Designing a minibinder against a Bacteroidales DUF4157 protein

The target is a DUF4157 domain-containing protein from a Bacteroidales bacterium.

Target sequence: MPCGKKRIYFEGVRVFVWNFGMFKKGAAMAVPRIGIFVGKNGISDQDLLKHEFGHILQYKKWGARKFWFKIAFVSVKSFRKEKKSASFRHYNTWTEWSANRLAYNYFNKPNDWNFRDYPILPKSFGKMSVPKFEKCPLLFVKKWIDC

Starting binder sequence: FHFRGADDPRSARRALRALIRAVRRADGLSPRTRRLIERGLALPFRELLGDDDEEFARALAELD

Predicted structure:
Amino acid sequence: MPCGKKRIYFEGVRVFVWNFGMFKKGAAMAVPRIGIFVGKNGISDQDLLKHEFGHILQYKKWGARKFWFKIAFVSVKSFRKEKKSASFRHYNTWTEWSANRLAYNYFNKPNDWNFRDYPILPKSFGKMSVPKFEKCPLLFVKKWIDC
Amino acid sequence: FHFRGADDPRSARRALRALIRAVRRADGLSPRTRRLIERGLALPFRELLGDDDEEFARALAELD
């Protein structure tokens, strides 16, 4: 029997509880092939865990190169924009609502899904958040929207 | 991805180092896959902190 910390899993993905730095402040991150990283308050937040699991679904669907160099990169730029603008919502960015949409479908379209806080399309929160052409080719965005 | 609190460069650098250690400790990864994840993590964090952070760039080079 292990005498140490209990390991936590969400849909077979290991969840790391890191109660320091940005994770203590509520940060969460998915690292496909490794796990989902959250702070202490994140382990009980099922909506947050489903969102981050959606990023793992993106990795499985589009592969490591598109995940790291298209999706993760755009996600970080989106967050920086949210910090600078009170009217901008990070989850209105295509990388974020795409993760929500994949998770929503994976969990069999739950009736209690929080579309307000976890949109599966940008229209529920205003203008569609389409990445600039240089950062994410328009064809890639159209493919995700049509999913 | 939810980067609350990552606007502090030292907090973001600490998070990256912790994530890289987790990748290096993970079982069942080929060396190629491990390196791809490490490089994949480095790119978003470099963007998060900005390109002109000499301290971040030096620390990242030491990880490579």

All structures and binding effects here are model predictions, and none should be taken as an experimental finding.

The first candidate changes the binder's His2 to Asn and Ala18 to Ser. His2, in the opening loop, lies against target Ala27 and Ala28 and shares a backbone hydrogen bond with Ala28. Ala18, in the first helix, touches target Trp18 and Phe20. The pair seems to help predicted binding greatly, and this candidate replaces the start as the reference. Both new residues keep the same partners, so the contacts explain little, and neither mutation can be credited alone.

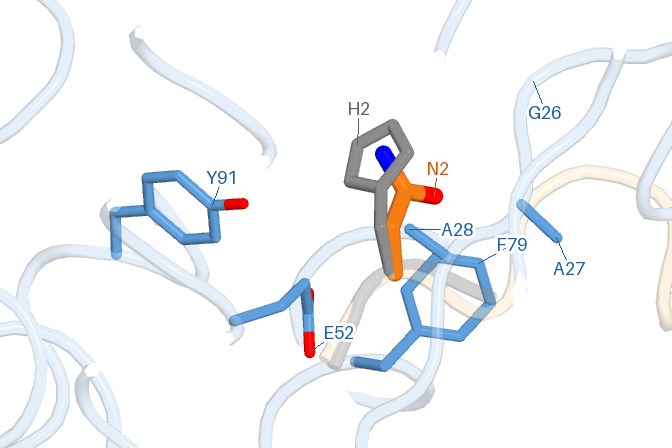
His2 to Asn near target Ala27 and Ala28, with the old side chain gray, the new one orange and target residues blue. Here and below, any dashes link polar atoms that lie close in one sampled model; the text goes by what most predictions agree on, which may be fewer bonds.

Next come Gly40 to Lys and Leu41 to Met in the binder's second helix. Gly40 grazes target Trp68 and Phe69, while Leu41 rests on target Val31 and Trp68. Predicted affinity falls far below the reference. Lys40 reaches both aromatic rings, but Met41 loses Trp68. A branched leucine may fit this hydrophobic patch better, though the added lysine could also be responsible.

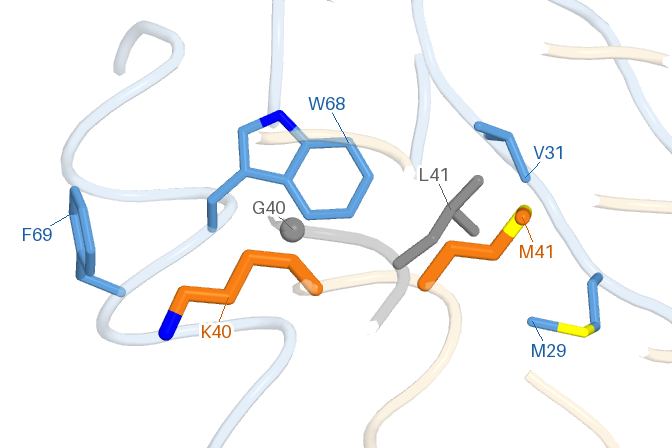
Leu41 to Met and Gly40 to Lys, with target Met29, Val31, Trp68 and Phe69.

The next candidate takes the binder's Phe1 to Trp and Ser11 to Tyr. Phe1 nestles among target Met29, Ala30, His55, Phe67, Ala72 and Ser75, and its backbone hydrogen-bonds to target His51, Glu52, His55, His90 and Glu96. Ser11 touches target Gly21. The mutations make the binder less sticky in the model. Trp1 keeps those bonds and adds target Trp68 but loses Ser75, and Tyr11 reaches target Lys25. Binder Asn2 no longer leans on target Ala28, so the larger ring may be displacing its neighbor.

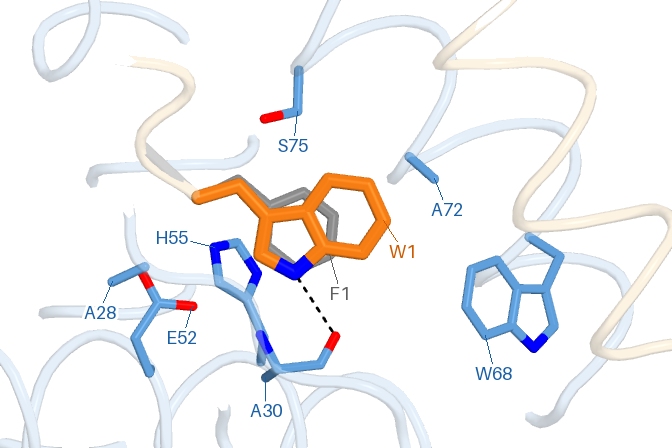
Phe1 to Trp among target Ala30, Glu52, His55, Trp68, Ala72 and Ser75.

Leu41 to Trp is paired with Ala59 to Lys. Binder Leu41 sits against target Val31 and Trp68, whereas Ala59, in the third helix, has no lasting contact. The result is a much weaker predicted binder. Trp41 keeps both partners and adds target Met29, while Lys59 stays off the interface. Crowding at position 41 is the likelier cause, a reminder that touching more need not mean fitting better.

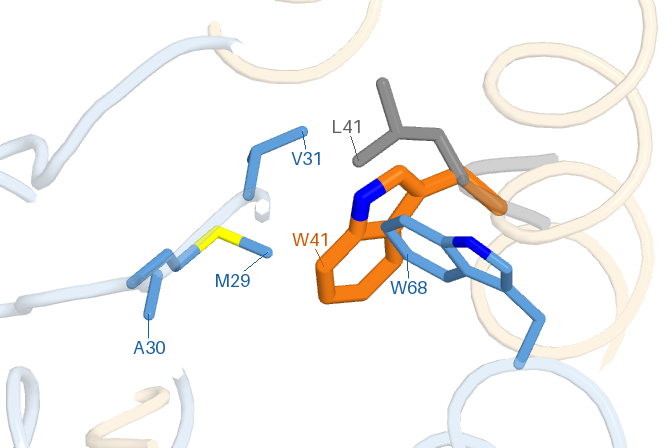
Leu41 to Trp beside target Met29, Val31 and Trp68.

Ile37 to Thr alters a second-helix binder residue that only brushes target Val31, Pro32, Arg33 and Trp68. It seems not to matter for predicted binding, and the reference stands. Thr37 still skims Val31 and Trp68. With so little surface buried, a smaller, more polar side chain probably gives up little.

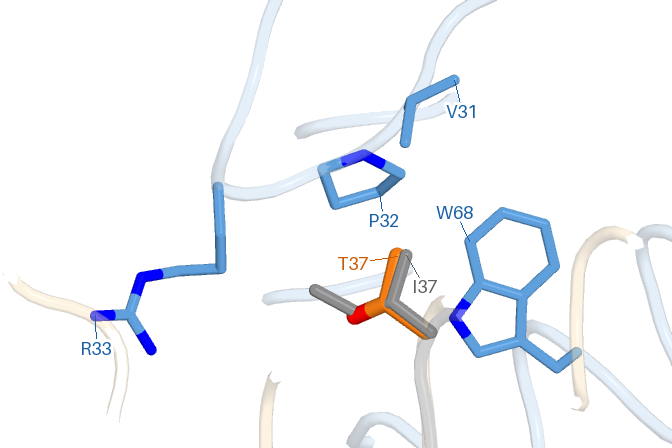
Ile37 to Thr near target Val31, Pro32, Arg33 and Trp68.

Phe3 to Ile changes a binder loop residue set against target Met29, Val76 and Phe79. Computed affinity drops sharply relative to the reference. Ile3 touches the same residues, but binder Phe1 loses target Ala30 and its hydrogen bonds to target His51 and Glu52. The flat ring at position 3 probably helps seat the chain's tip in a way that a branched side chain cannot.

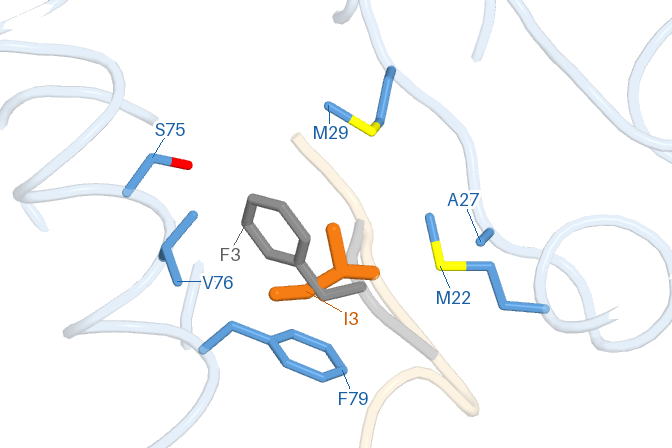
Phe3 to Ile among target Met29, Val76 and Phe79.

The following candidate combines Arg4 to Asp with Glu62 to Trp. Binder Arg4 lies along target Lys25 and Gly26, and Glu62, in the third helix, has no steady partner. The modelled binder is about as sticky as before, so neither is kept. Asp4 makes only glancing contacts, binder Asn2 gains a hydrogen bond to the backbone of target Gly26, and Trp62 stays clear. The arginine appears dispensable.

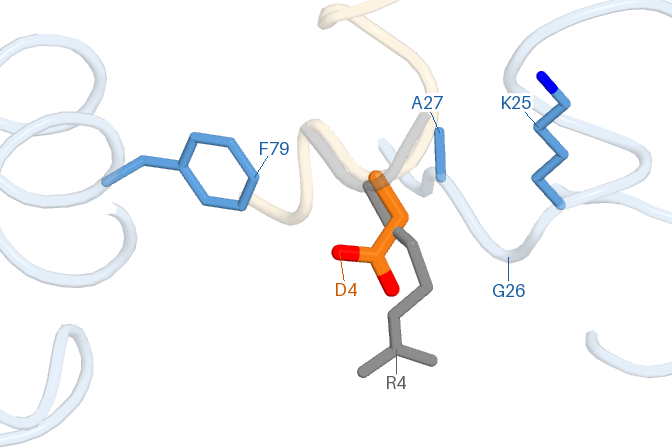
Arg4 to Asp near target Lys25, Gly26, Ala27 and Phe79.

Phe3 to Tyr arrives with Glu47 to Asn. Binder Phe3 touches target Met29, Val76 and Phe79. Glu47, in the second helix, meets target Val76, Lys77 and Arg80, forming a salt bridge and a backbone hydrogen bond with Arg80. These mutations leave a far weaker binder in the prediction. Tyr3 loses Met29, and Asn47 loses Lys77 and the salt bridge. A hydroxyl may be unwelcome in the hydrophobic site at position 3, but the two effects are not separated.

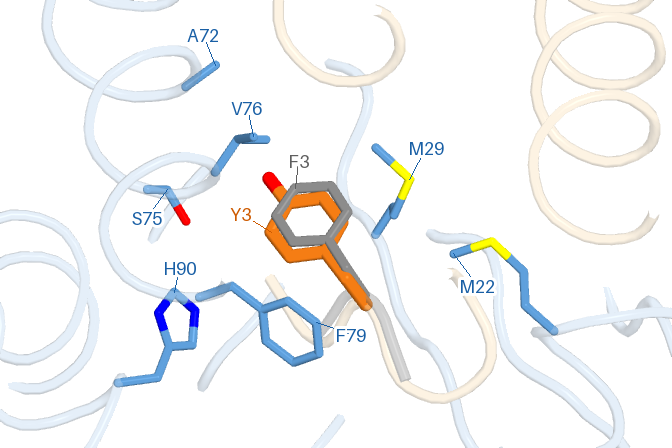
Phe3 to Tyr with target Met22, Met29, Val76 and Phe79.

Ser11 to Ala removes a hydroxyl from the binder's first helix, where it touches target Gly21. The change seems to make no real difference to modelled binding and is not adopted. Ala11 just brushes target Met22, which suggests that the serine's contact contributes little.

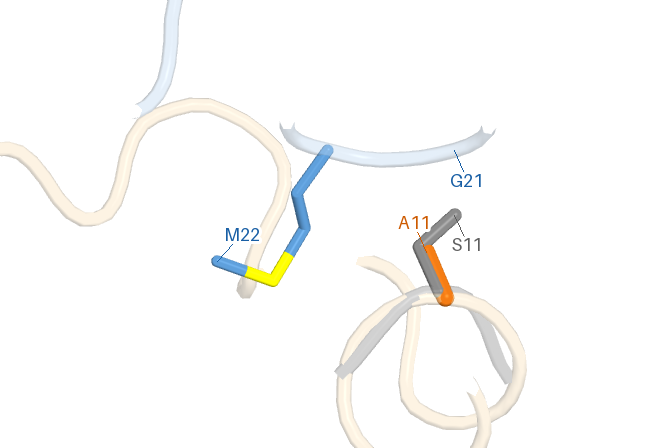
Ser11 to Ala near target Gly21 and Met22.

Ser18 to Met and Leu48 to Trp enlarge two binder residues. Ser18 touches target Trp18 and Phe20, and Leu48, in the second helix, touches target Val76. Predicted affinity is lower than the reference's. Met18 keeps its partners, and Trp48 spreads onto target Phe79, Arg80 and Lys83. Binder Phe1 shifts, gaining some contacts but losing its bonds to target His51 and Glu52. Added bulk at either site may disturb the seating of the tip.

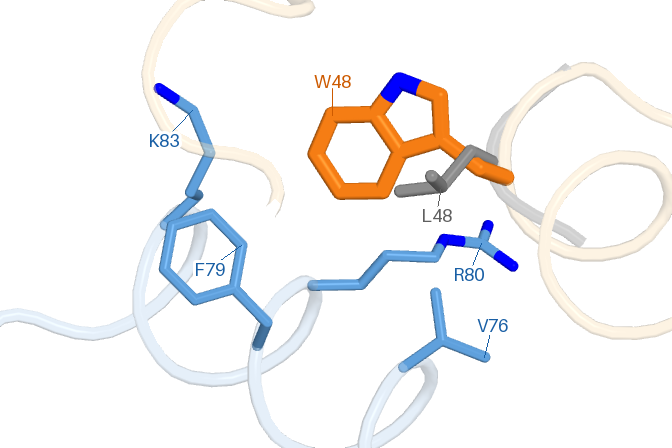
Leu48 to Trp with target Val76, Phe79, Arg80 and Lys83.

Ala59 to Arg returns to a third-helix binder position with no steady target contact. The binder is predicted to be about equally sticky, and the reference is unchanged. Arg59 also finds no partner. Tolerance of a positive charge here strengthens the suspicion that Trp41 caused the earlier loss alongside Lys59.

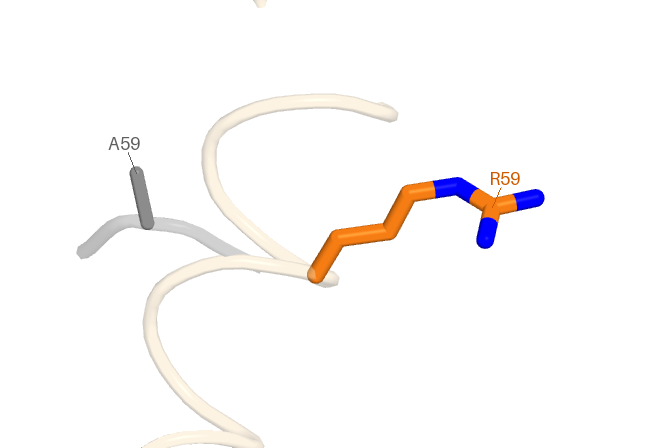
Ala59 to Arg, with the old binder laid onto the new pose and no target residue close enough to draw.

Ala15 to Leu is tried with Leu41 to Arg. Binder Ala15, in the first helix, tucks against target Met22 and Phe23, and Leu41 against target Val31 and Trp68. The candidate is a much weaker binder by prediction. The model cannot place it reliably, so its new contacts are unknown. Bulk in a tight spot or charge on a hydrophobic patch could each be the cause.

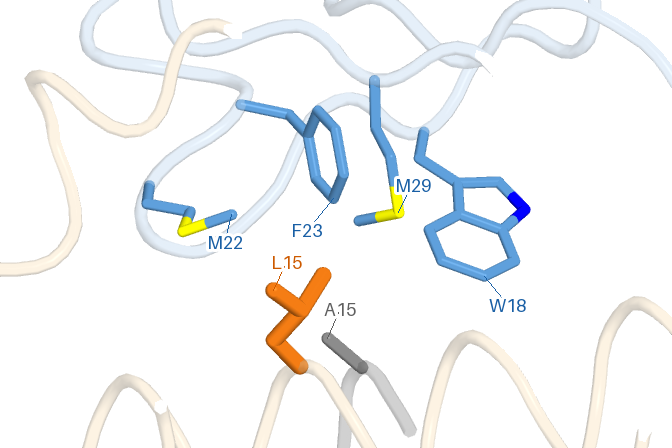
Ala15 to Leu near target Trp18, Met22, Phe23 and Met29, in an uncertain pose.

Next are Ala6 to Ser and Glu47 to Ser. Binder Ala6, in the opening loop, touches target Met22, while Glu47 meets target Val76 and Lys77 and pairs with Arg80. Together they seem to have little effect on predicted binding and are set aside. Ser6 keeps Met22, and Ser47 hydrogen-bonds to Arg80 through both backbone and side chain. The salt bridge thus looks replaceable, pointing toward Tyr3 as the earlier problem alongside Asn47.

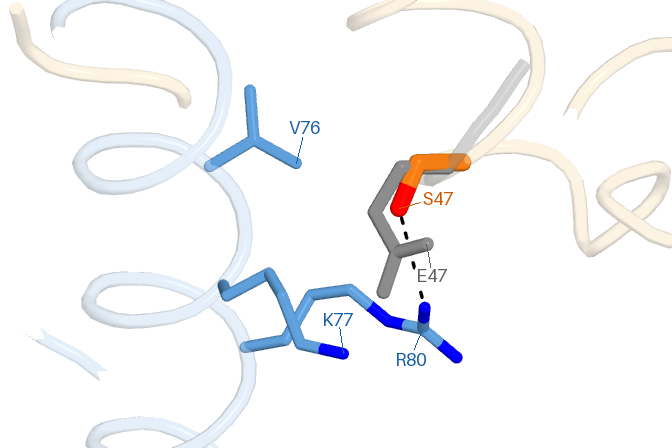
Glu47 to Ser beside target Val76, Lys77 and Arg80.

Phe3 to Met comes with Glu62 to Tyr. Binder Phe3 rests on target Met29, Val76 and Phe79, and Glu62 is off the interface. Modelled affinity declines against the reference. Met3 trades Val76 for target Met22, binder Phe1 loses its bond to target His51, and Tyr62 finds no partner. A flexible hydrophobic chain is probably an imperfect substitute for the phenyl ring.

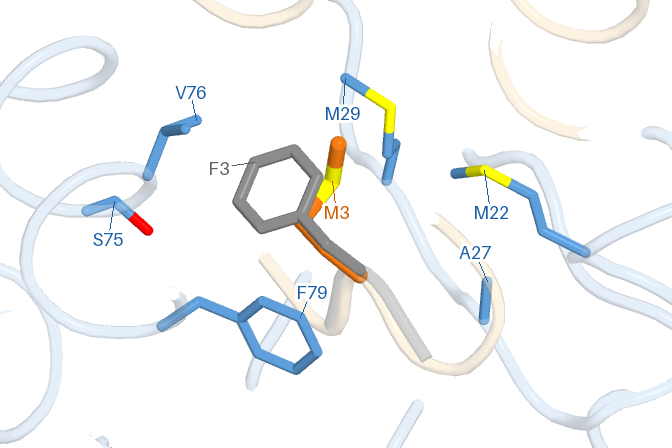
Phe3 to Met among target Met22, Met29, Val76 and Phe79.

Pro44 to Val changes a residue in the binder's second helix that touches target Val76. It renders the binder stickier in the model, and this candidate becomes the reference. Val44 keeps Val76 and adds target Trp68, although binder Leu41 slips off target Val31. Valine may cover this hydrophobic surface better, and it supplies the backbone NH that proline lacks, which could steady the helix.

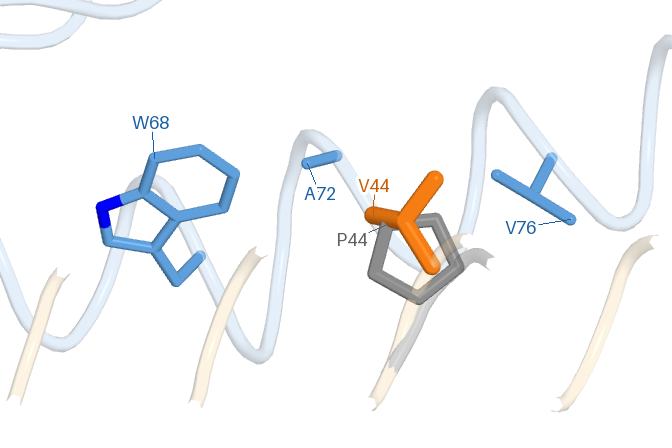
Pro44 to Val with target Trp68, Ala72 and Val76.

Arg4 to Glu reverses the charge of a binder residue lying against target Lys25. It leaves an about equally good predicted binder and is not carried forward. Glu4 still touches Lys25, and binder Asn2 again bonds to the backbone of target Gly26. Charge probably counts for little at this position.

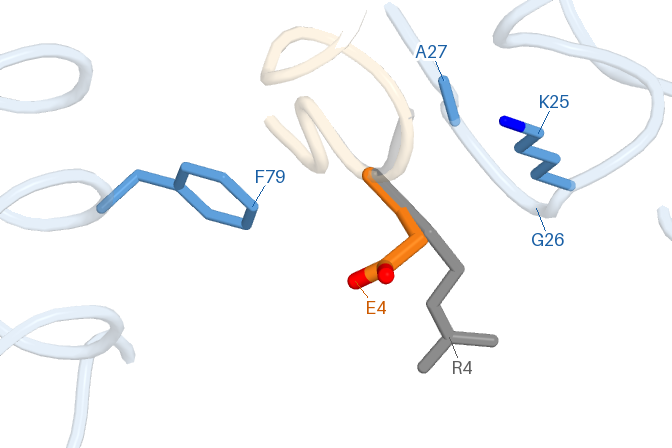
Arg4 to Glu near target Lys25, Gly26, Ala27 and Phe79.

Ala6 to Gly is combined with Leu19 to Gln. Binder Ala6 touches target Met22, and Leu19, in the first helix, sits against target Trp18, Met29 and Phe37. The pair seems to hurt predicted binding badly. Gly6 scarcely reaches Met22, Gln19 keeps only Phe37, and binder Ser18 and Ala22 lose target Phe20 and Trp18, respectively. A polar amide on this hydrophobic face likely loosens the helix, though glycine's flexibility may contribute.

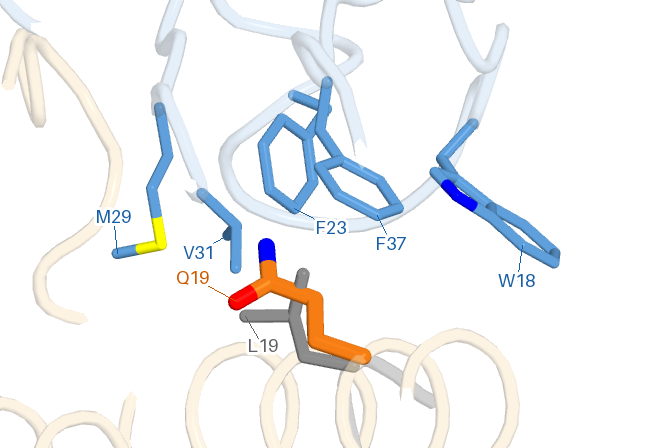
Leu19 to Gln with target Trp18, Met29 and Phe37.

Another candidate has Ser11 to Asp and Ile37 to Thr. In the reference, binder Ser11 touches target Gly21, and Ile37 touches target Ile34. Predicted affinity is roughly retained, and the reference stays. Asp11 adds a salt bridge to target Lys25, while Thr37 loses Ile34. Either both effects are small or they cancel.

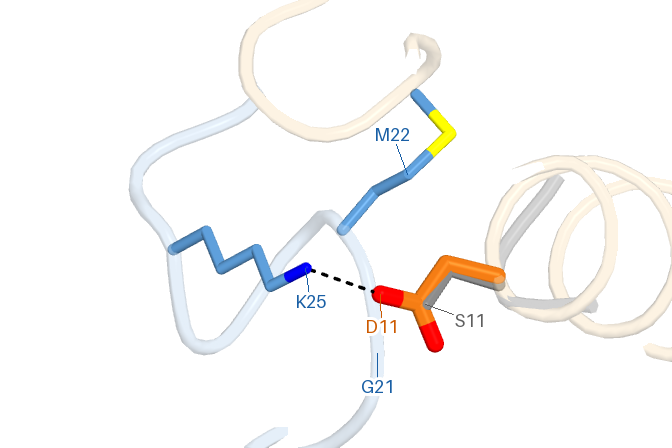
Ser11 to Asp, from the paired candidate, near target Gly21, Met22 and Lys25.

Ser11 to Asp is then tried alone, replacing the binder serine beside target Gly21. The modelled binder is again about as sticky as the reference, so the mutation is dropped. The salt bridge to target Lys25 reappears, which argues against cancellation. Competition from water may leave this ion pair worth little.

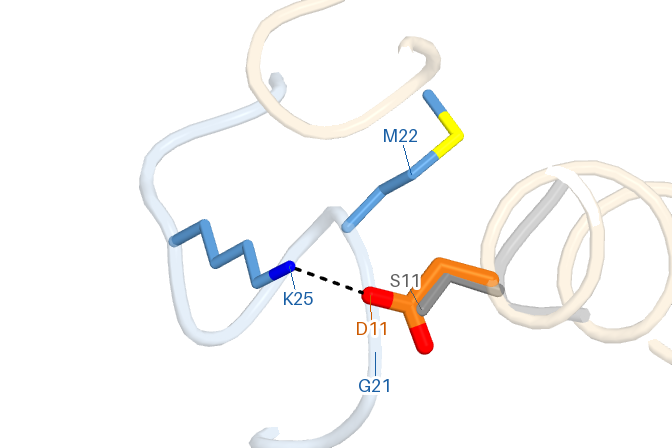
Ser11 to Asp alone, near target Gly21, Met22 and Lys25.

The best design carries His2 to Asn, Ala18 to Ser and Pro44 to Val. It is predicted to bind far better than the start, with a confidently modelled interface.

Final binder sequence: FNFRGADDPRSARRALRSLIRAVRRADGLSPRTRRLIERGLALVFRELLGDDDEEFARALAELD

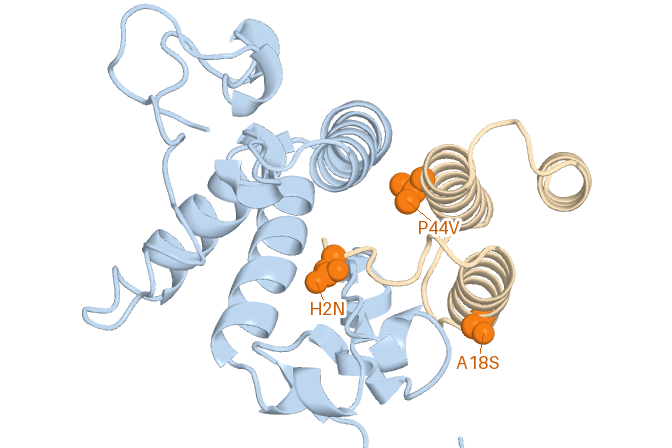
The final complex, with the target pale blue, the binder pale orange and the side chains that differ from the start as orange spheres.

The predictions favor a well-seated binder tip, with Phe1 hydrogen-bonded through its backbone to the target's histidine and glutamate cluster and Phe3 against target Met29, Val76 and Phe79. Position 3 has the firmest evidence, since isoleucine alone is costly and candidates with tyrosine or methionine also fare worse. Asn2 and Ser18 are favored as a pair.

Along the binder's helices, the predictions favor modest hydrophobic side chains: Leu19 on target Trp18 and Phe37, Leu41 on target Trp68, and Val44 between target Trp68 and Val76. They lean against tryptophan at binder positions 1, 41 and 48, extra bulk at 15 and 18, and polar or charged groups at 19 and 41, although all those warnings come from paired mutations. Binder positions 4, 11, 37, 47, 59 and 62 each tolerate some change, and an added salt bridge to target Lys25 brings no predicted gain. Above all, the predictions favor a close hydrophobic fit that leaves the tip undisturbed.